Mutational analysis of a nanobody against ribonuclease VapC

The target is the bacterial ribonuclease VapC.

Target sequence: MGLTHLDAGVIIGFLDANDAHHNTARAALTQILEQGDHIAMAASALAECLVGPARKGDASIQLVRDALTQLPVKIVDLNSEIAAEAARIRSRHRTLRLPDALAIATAVVSDATQLVTTDRRWPTQHAMKLNVNITQI

Starting nanobody, numbered sequentially: QVQLVESGGGLVQPGGSLRLSCAASRSILDADIVGWYRQAPGKERESVASHWFDVPPRYADSVKGRFTISRDNAKNTVYLQMNSLKPEDTAVYYCTTINIMSAERSWGQGTQVTVSS

The predicted pose of the binder on its target:
């Protein structure tokens, strides 16, 4: 089976019933699980997911972190190899924000088969010359 | 705030079965996590089972294969089917929900399950 990475927007869409991407994120996660793919996300994407809870305090951060451990999603730590790859991606595609470049680099270094995103403004995988398929939902 | 009321507890012999129900005061949203915890005398409250809508349910190792969590969102009800009960399953069982968007957890009052000869 394959390895699918999720960006923060997909996770947030999944968790928030009021998010515009809620239904599509649920459908995507369900399909990935039915295919038997391993699922992962960058630690930087976890940080993005926790900004909202952080505004409500440490108890809310811990509640969401505990809930996320119940998903079959591995968190991939940021290391220097990923950081270097993110820098290369960002330097070639200056409209990408650094968190986006980190999510993409994490998927690339992990040899992911695909990276699912809610962001329609990302360059295509062909434009970025990646071996990782970028699925925009 | 969601109010949760458990029912279905009681005294049962080893090897027996019980079905716990948890009635919610308002709609359980698809995004909410539902779960069951238990607390035996002198022990910390521990997770028994949890369910996210389309994600496979998770269970404590001690109950895998014997307990099944389910929910009926139309009836605002969460269930725990407990089969092959053992004396070590004796505890107060609590229903819980988490609304992740609001970062709020709700607990029921608990229902006693006693497994003894």
């Amino acid at each position: 089976m394959g390895l699918t990475h999720l960006d923060a927007g997909v996770i947030i869409g999944f968790l928030d019933a009021n998010d515009a991407h809620h239904n599509t994120a649920r459908a995507a996660l369900t399909q990935i699980l039915e295919q038997g793919d391993h699922i992962a996300m960058a630690a930087s994407a976890l940080a993005e997911c926790l900004v909202g809870p952080a505004r409500k305090g440490d108890a809310s951060i811990q509640l969401v972190r505990d809930a996320l451990t119940q998903l079959p999603v591995k968190i991939v730590d940021l290391n220097s190899e990923i950081a270097a790859e993110a820098a290369r991606i960002r330097s070639r595609h200056r409209t990408l924000r650094l968190p986006d470049a980190l999510a993409i680099a994490t998927a690339v270094v992990s040899d992911a088969t695909q990276l699912v995103t809610t962001d329609r403004r990302w360059p295509t995988q062909h434009a970025m010359k990646l071996n990782v398929n970028i699925t925009q939902i | 705030q969601v109010q949760l009321v458990e029912s279905g507890g009681g005294l049962v012999q080893p090897g027996g079965s019980l079905r716990l129900s948890c009635a919610a005061s308002r709609s359980i949203l698809d995004a909410d996590i539902v779960g069951w915890y238990r607390q035996a005398p002198g022990k910390e409250r521990e997770s028994v089972a949890s369910h996210w809508f389309d994600v496979p349910p998770r269970y404590a190792d001690s109950v895998k294969g014997r307990f099944t969590i389910s929910r009926d969102n139309a009836k605002n009800t969460v269930y725990l089917q407990m089969n092959s009960l053992k004396p070590e399953d004796t505890a107060v069982y609590y229903c819980t929900t988490i609304n992740i968007m609001s970062a709020e957890r709700s607990w029921g009052q608990g229902t006693q399950v006693t497994v003894s000869s």

All structures and binding outcomes described here are computed predictions rather than measurements.

Trial 1. F53A/D54H: predicted binding holds steady versus the starting design, which remains the incumbent. In the binder's CDR2, F53 rests against target F14 and R26, whereas alanine only grazes F14. Histidine replaces the D54 salt bridge to R26 with a hydrogen bond and packing. Either the original contacts contribute little or the two mutations offset each other.

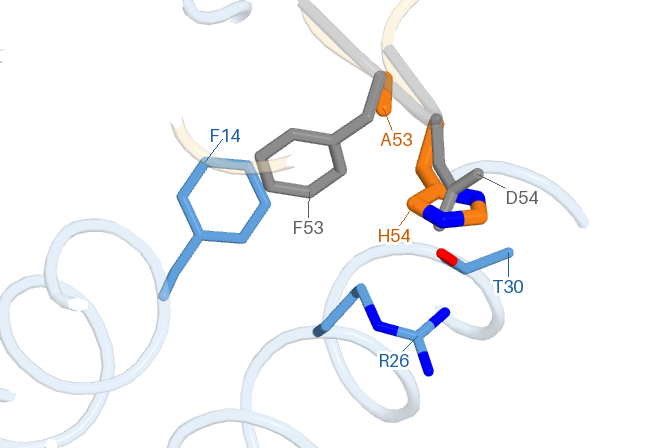
F53A/D54H near target F14, R26 and T30, with old side chains in gray, new ones in orange and target residues in blue. The close-ups each come from a single predicted structure, whose polar contacts are dashed; the text counts only contacts that most of the models share.

Trial 2. After F53Q/V55L, the predicted affinity is higher, and this variant becomes the incumbent. Q53 gives up the aromatic packing and hydrogen-bonds to target R26 through the backbone. V55 contacts target F14 and L71, while the longer leucine reaches F14, L29, T30 and L33. Elsewhere, binder R58 gains contact with target L71, and binder R105 forms a salt bridge with target D66. Leucine plausibly covers the largely hydrophobic helical patch better, although neither mutation can be credited alone.

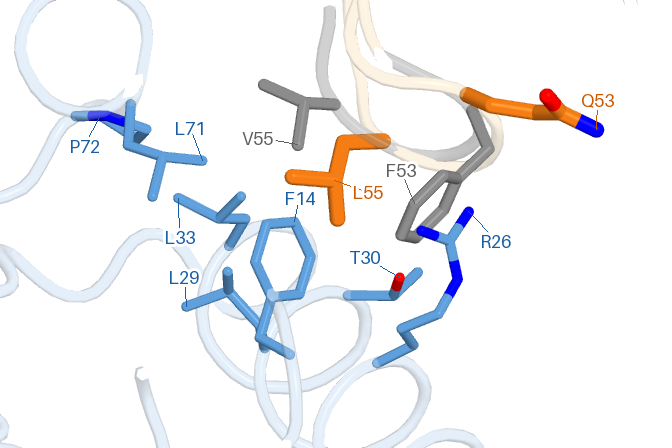
F53Q/V55L with target F14, R26, L29, T30, L33 and L71.

Trial 3. With R58W, modelled binding improves, and the mutation is carried forward. The CDR2 arginine hydrogen-bonds to the backbone of target L71 and lies against L71 and P72. Tryptophan loses that bond and sits against Q70 and P72. Aromatic rings pack well on proline, which may explain the gain.

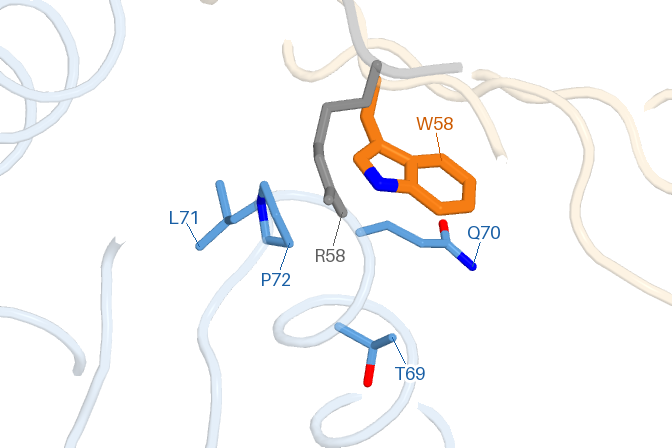
R58W beside target T69, Q70, L71 and P72.

Trial 4. The Q53F/W58K variant shows poorer predicted binding and is discarded. F53 exchanges the backbone hydrogen bond for packing against target F14, H22 and R26. K58 bonds to the backbone of target T69 and still touches Q70, but leaves P72. Binder I33 and I100 gain contacts, while S47 loses its hydrogen bond to target Q70. Removal of the ring from P72 is a possible cause, though the paired mutations cannot be separated.

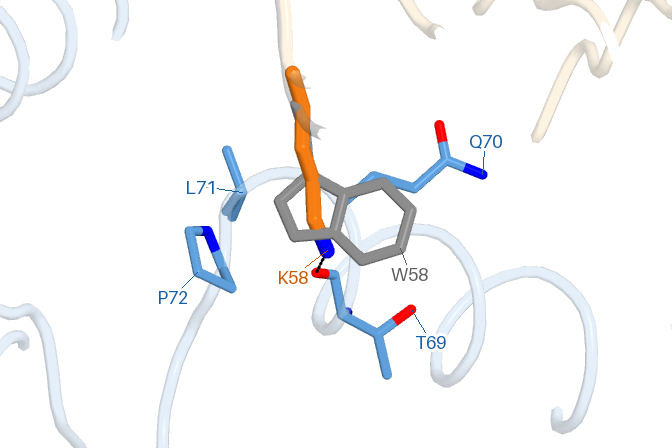
W58K beside target T69, Q70, L71 and P72.

Trial 5. With R105T in place, binding is expected to be weaker than for the incumbent, so arginine stays. In the incumbent model this CDR3 residue leans on target L63; threonine instead hydrogen-bonds to D66. Binder Y37, S47 and S50 also lose hydrogen bonds to target Q70, although S50 picks up its backbone and I33 and Y37 pack against it. The cost may come from the shorter reach, the rearrangement around Q70, or both.

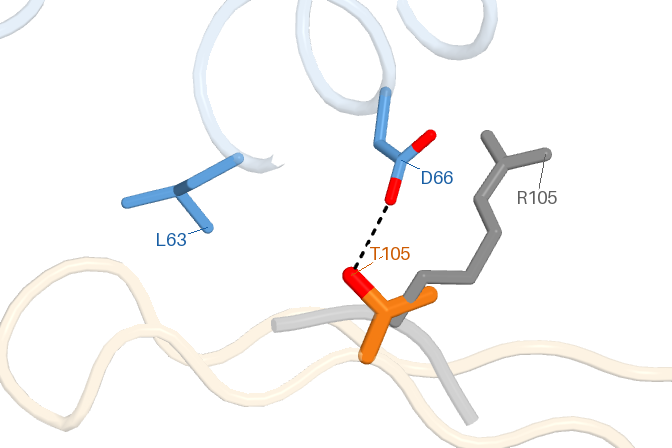
R105T near target L63 and D66, with the old binder superimposed on the new pose.

Trial 6. S50P: computed binding deteriorates versus the incumbent, which is retained. The CDR2 serine both touches and hydrogen-bonds to target Q70, whereas proline, lacking a donor, only touches it. Binder M101 also loses a backbone hydrogen bond to target K56. New Q70 contacts from binder I33, Y37 and W52 apparently fail to compensate, and proline may also strain the backbone.

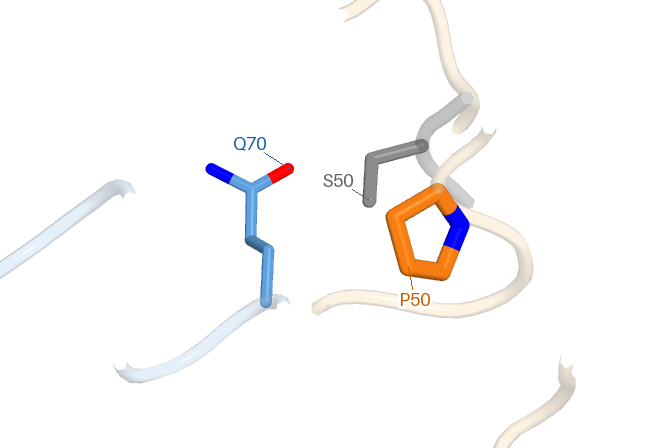
S50P next to target Q70.

Trial 7. After D54T, the predicted affinity is about the same, and D54 is kept. In this incumbent the aspartate only brushes target R26 and T30. Threonine packs against R26 and adds a backbone hydrogen bond to T30, while binder S47 loses its bond to target Q70. Together with trial 1, this suggests that position 54 need not be charged.

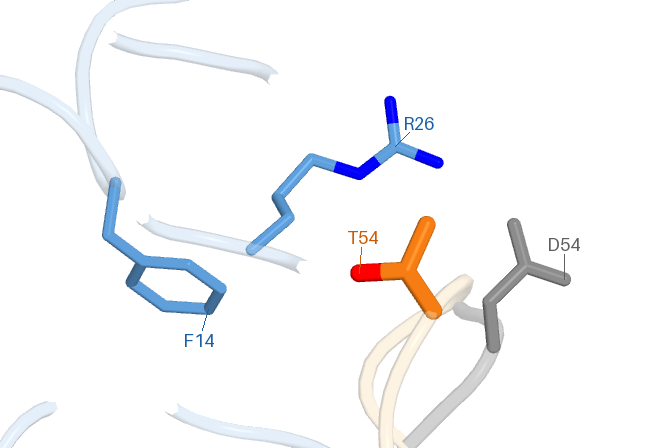
D54T with target F14 and R26.

Trial 8. In the case of E104F, modelled binding is essentially unaffected, and the incumbent stands. Both glutamate and phenylalanine make only marginal contact with target L63. This CDR3 side chain probably lies too far from the target for the change in chemistry to matter.

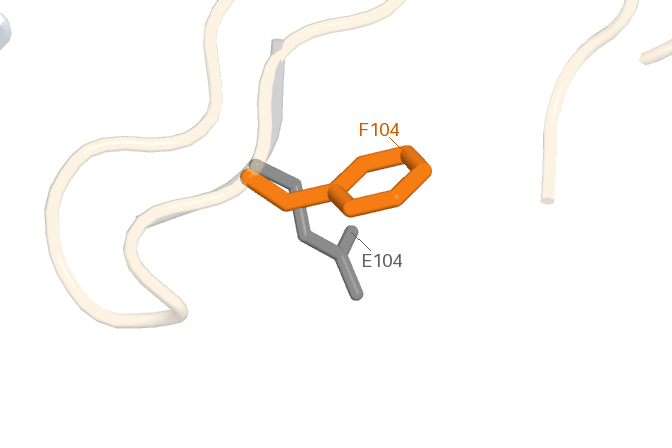
E104F, with no target residue close enough to be drawn.

Trial 9. The A103S variant shows better predicted binding and becomes the incumbent. The CDR3 alanine rests on target S60, and serine turns that contact into a hydrogen bond with little added bulk. Binder W52 gains a bond to the backbone of target A67, while binder S47 loses its bond to Q70. A small hydroxyl group appears to suit this polar spot on the helix.

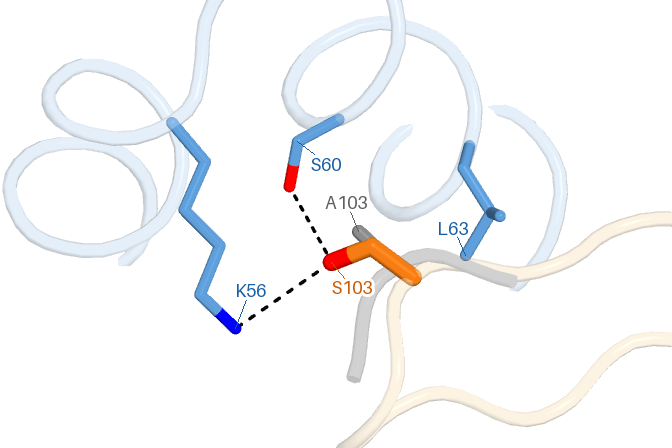
A103S near target K56, S60 and L63.

Trial 10. With R105T in place on the new incumbent, predicted binding is much weaker, and the mutation is again rejected. Here R105 forms a salt bridge with target D66, which threonine scarcely reaches. Binder Y37 and S50 lose contacts with target Q70, while binder Q53 changes its hydrogen bonding to target R26 and D54 gains a salt bridge there. Both R105T trials suggest that the long arginine helps maintain the contacts around Q70.

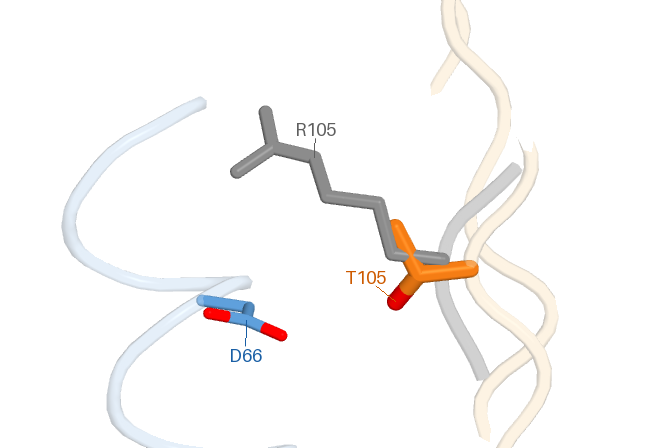
R105T near target D66, with the old binder superimposed on the new pose.

Trial 11. S103I: predicted binding deteriorates, so the incumbent keeps serine. Isoleucine touches target K56, A59, S60 and L63 but cannot form the side-chain hydrogen bond to S60. Despite the broader contact, a bulky nonpolar group seems a poorer match for this partly polar surface.

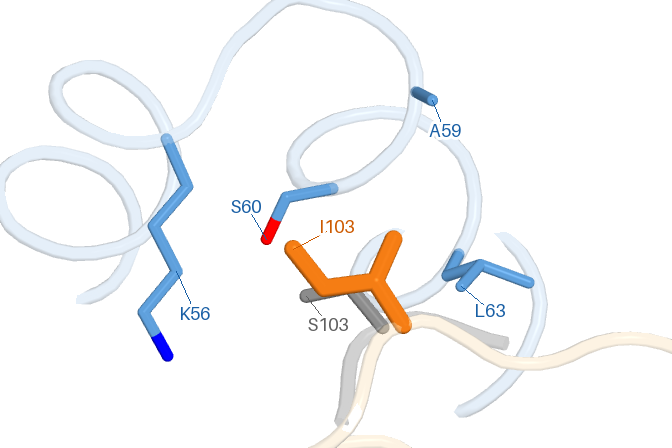
S103I with target K56, A59, S60 and L63.

Trial 12. After L55S/E104D, the computed affinity is far lower, and neither mutation is kept. L55 packs against target F14 and T30, whereas serine merely skims T30 and L33. Binder W52 shifts from target L15 and A67 toward R26 and L29. Position 104 stays peripheral and tolerates phenylalanine in trial 8, so lost hydrophobic packing at 55 is the likelier cause, although it is not isolated.

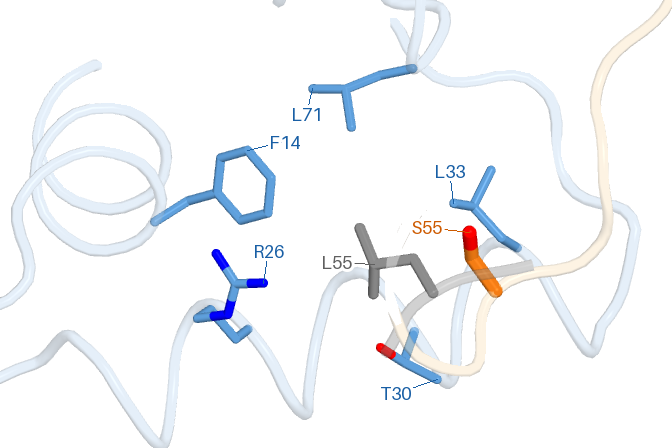
L55S with target F14, R26, T30, L33 and L71.

Trial 13. With I33A, modelled binding improves greatly, giving a new incumbent. The CDR1 isoleucine rests on target A67, while alanine makes only faint contact with Q70. Binder V34 gains a backbone hydrogen bond to target Q70, binder W52 settles against Q70, and binder P56 meets target T30. In exchange, W52 loses its L15 contact and its bond to the A67 backbone, and W58 leaves Q70. Alanine's own contacts do not explain the gain; removing bulk may let its neighbours seat better.

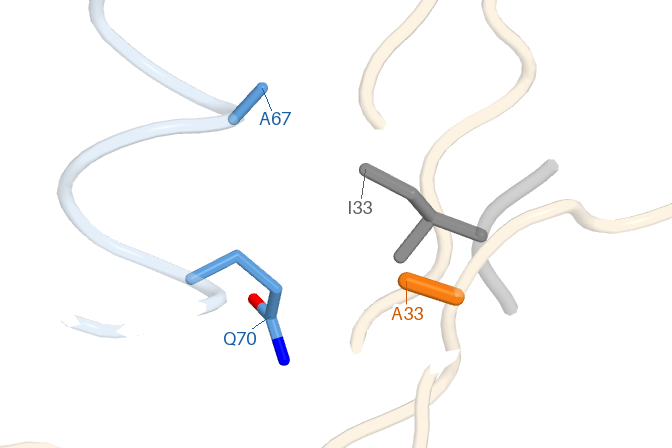
I33A beside target A67 and Q70.

Trial 14. The S103T variant shows essentially unchanged predicted binding and is not adopted. In the incumbent, S103 now lies against target L63 without bonding to S60. Threonine keeps that contact and adds A59, and binder W52 regains target L15. The position appears to accept either small hydroxyl residue, even without the S60 bond.

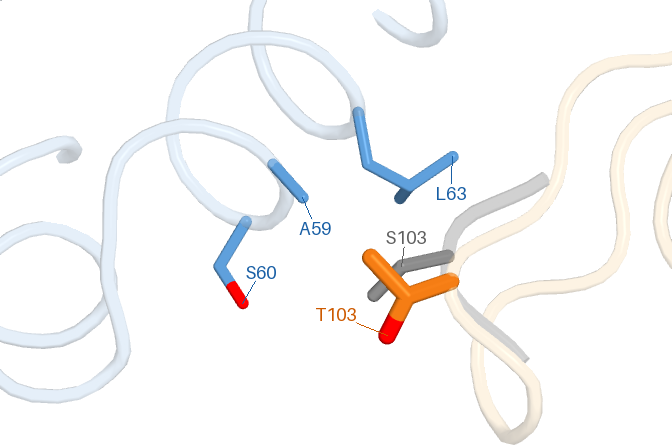
S103T near target A59, S60 and L63.

Trial 15. With W58N in place, binding is predicted to be much weaker than for the incumbent, so tryptophan stays. W58 spans target L33 and P72. Asparagine touches Q70 and P72 and bonds to the Q70 backbone, but does not reach L33. Binder V34 and S50 lose hydrogen bonds to Q70, and binder P56 leaves target E34, despite new contacts from binder M101 and S103. The large ring probably supports the surrounding interface as well as covering nonpolar surface.

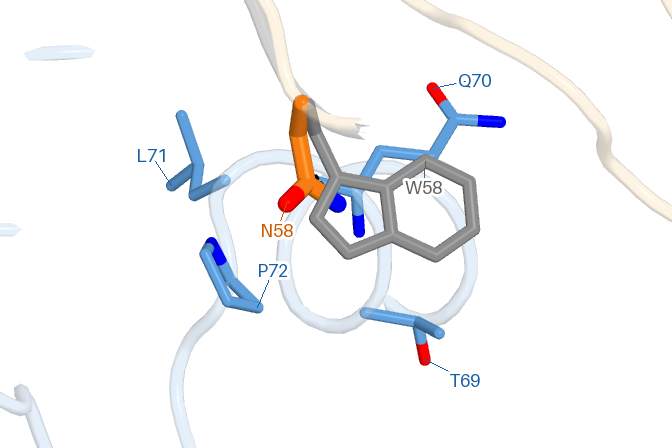
W58N near target T69, Q70, L71 and P72, with the old binder superimposed on the new pose.

The best design is the incumbent from trial 13, carrying I33A/F53Q/V55L/R58W/A103S. It is predicted to bind far better than the starting nanobody, and its interface is modelled with confidence.

Final sequence: QVQLVESGGGLVQPGGSLRLSCAASRSILDADAVGWYRQAPGKERESVASHWQDLPPWYADSVKGRFTISRDNAKNTVYLQMNSLKPEDTAVYYCTTINIMSSERSWGQGTQVTVSS

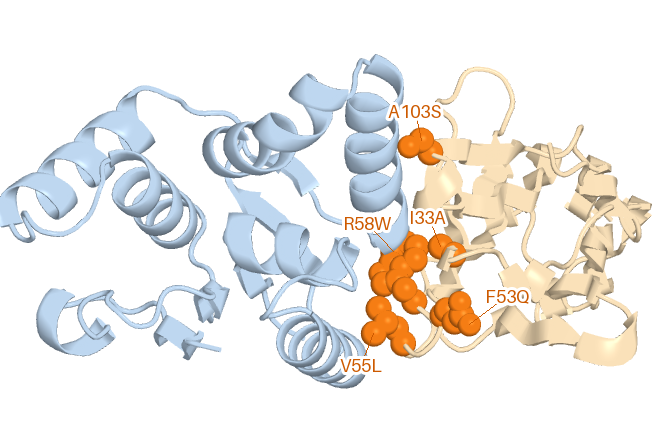
The final complex, with the target in pale blue, the binder in pale orange and side chains that differ from the start as orange spheres.

The predictions favor an interface built on hydrophobic CDR2 residues: W52 against target F14, A67, Q70 and L71, leucine at 55 against F14, L29, T30 and L33, P56 against T30, L33 and E34, and tryptophan at 58 across L33 and P72. Target Q70 is the polar focus, hydrogen-bonded by binder S50, R105 and the V34 backbone. The preferred supporting residues are a small alanine at 33, a small hydroxyl side chain at 103 near target L63, and a long arginine at 105 beside target D66. Binder Q53 and D54 engage target R26, although position 54, like 104, tolerates substitution.

The models disfavor proline at 50, isoleucine at 33 or 103, threonine at 105 and asparagine at 58. Serine at 55 and lysine at 58 also appear unfavorable, though the evidence for both comes only from paired mutations.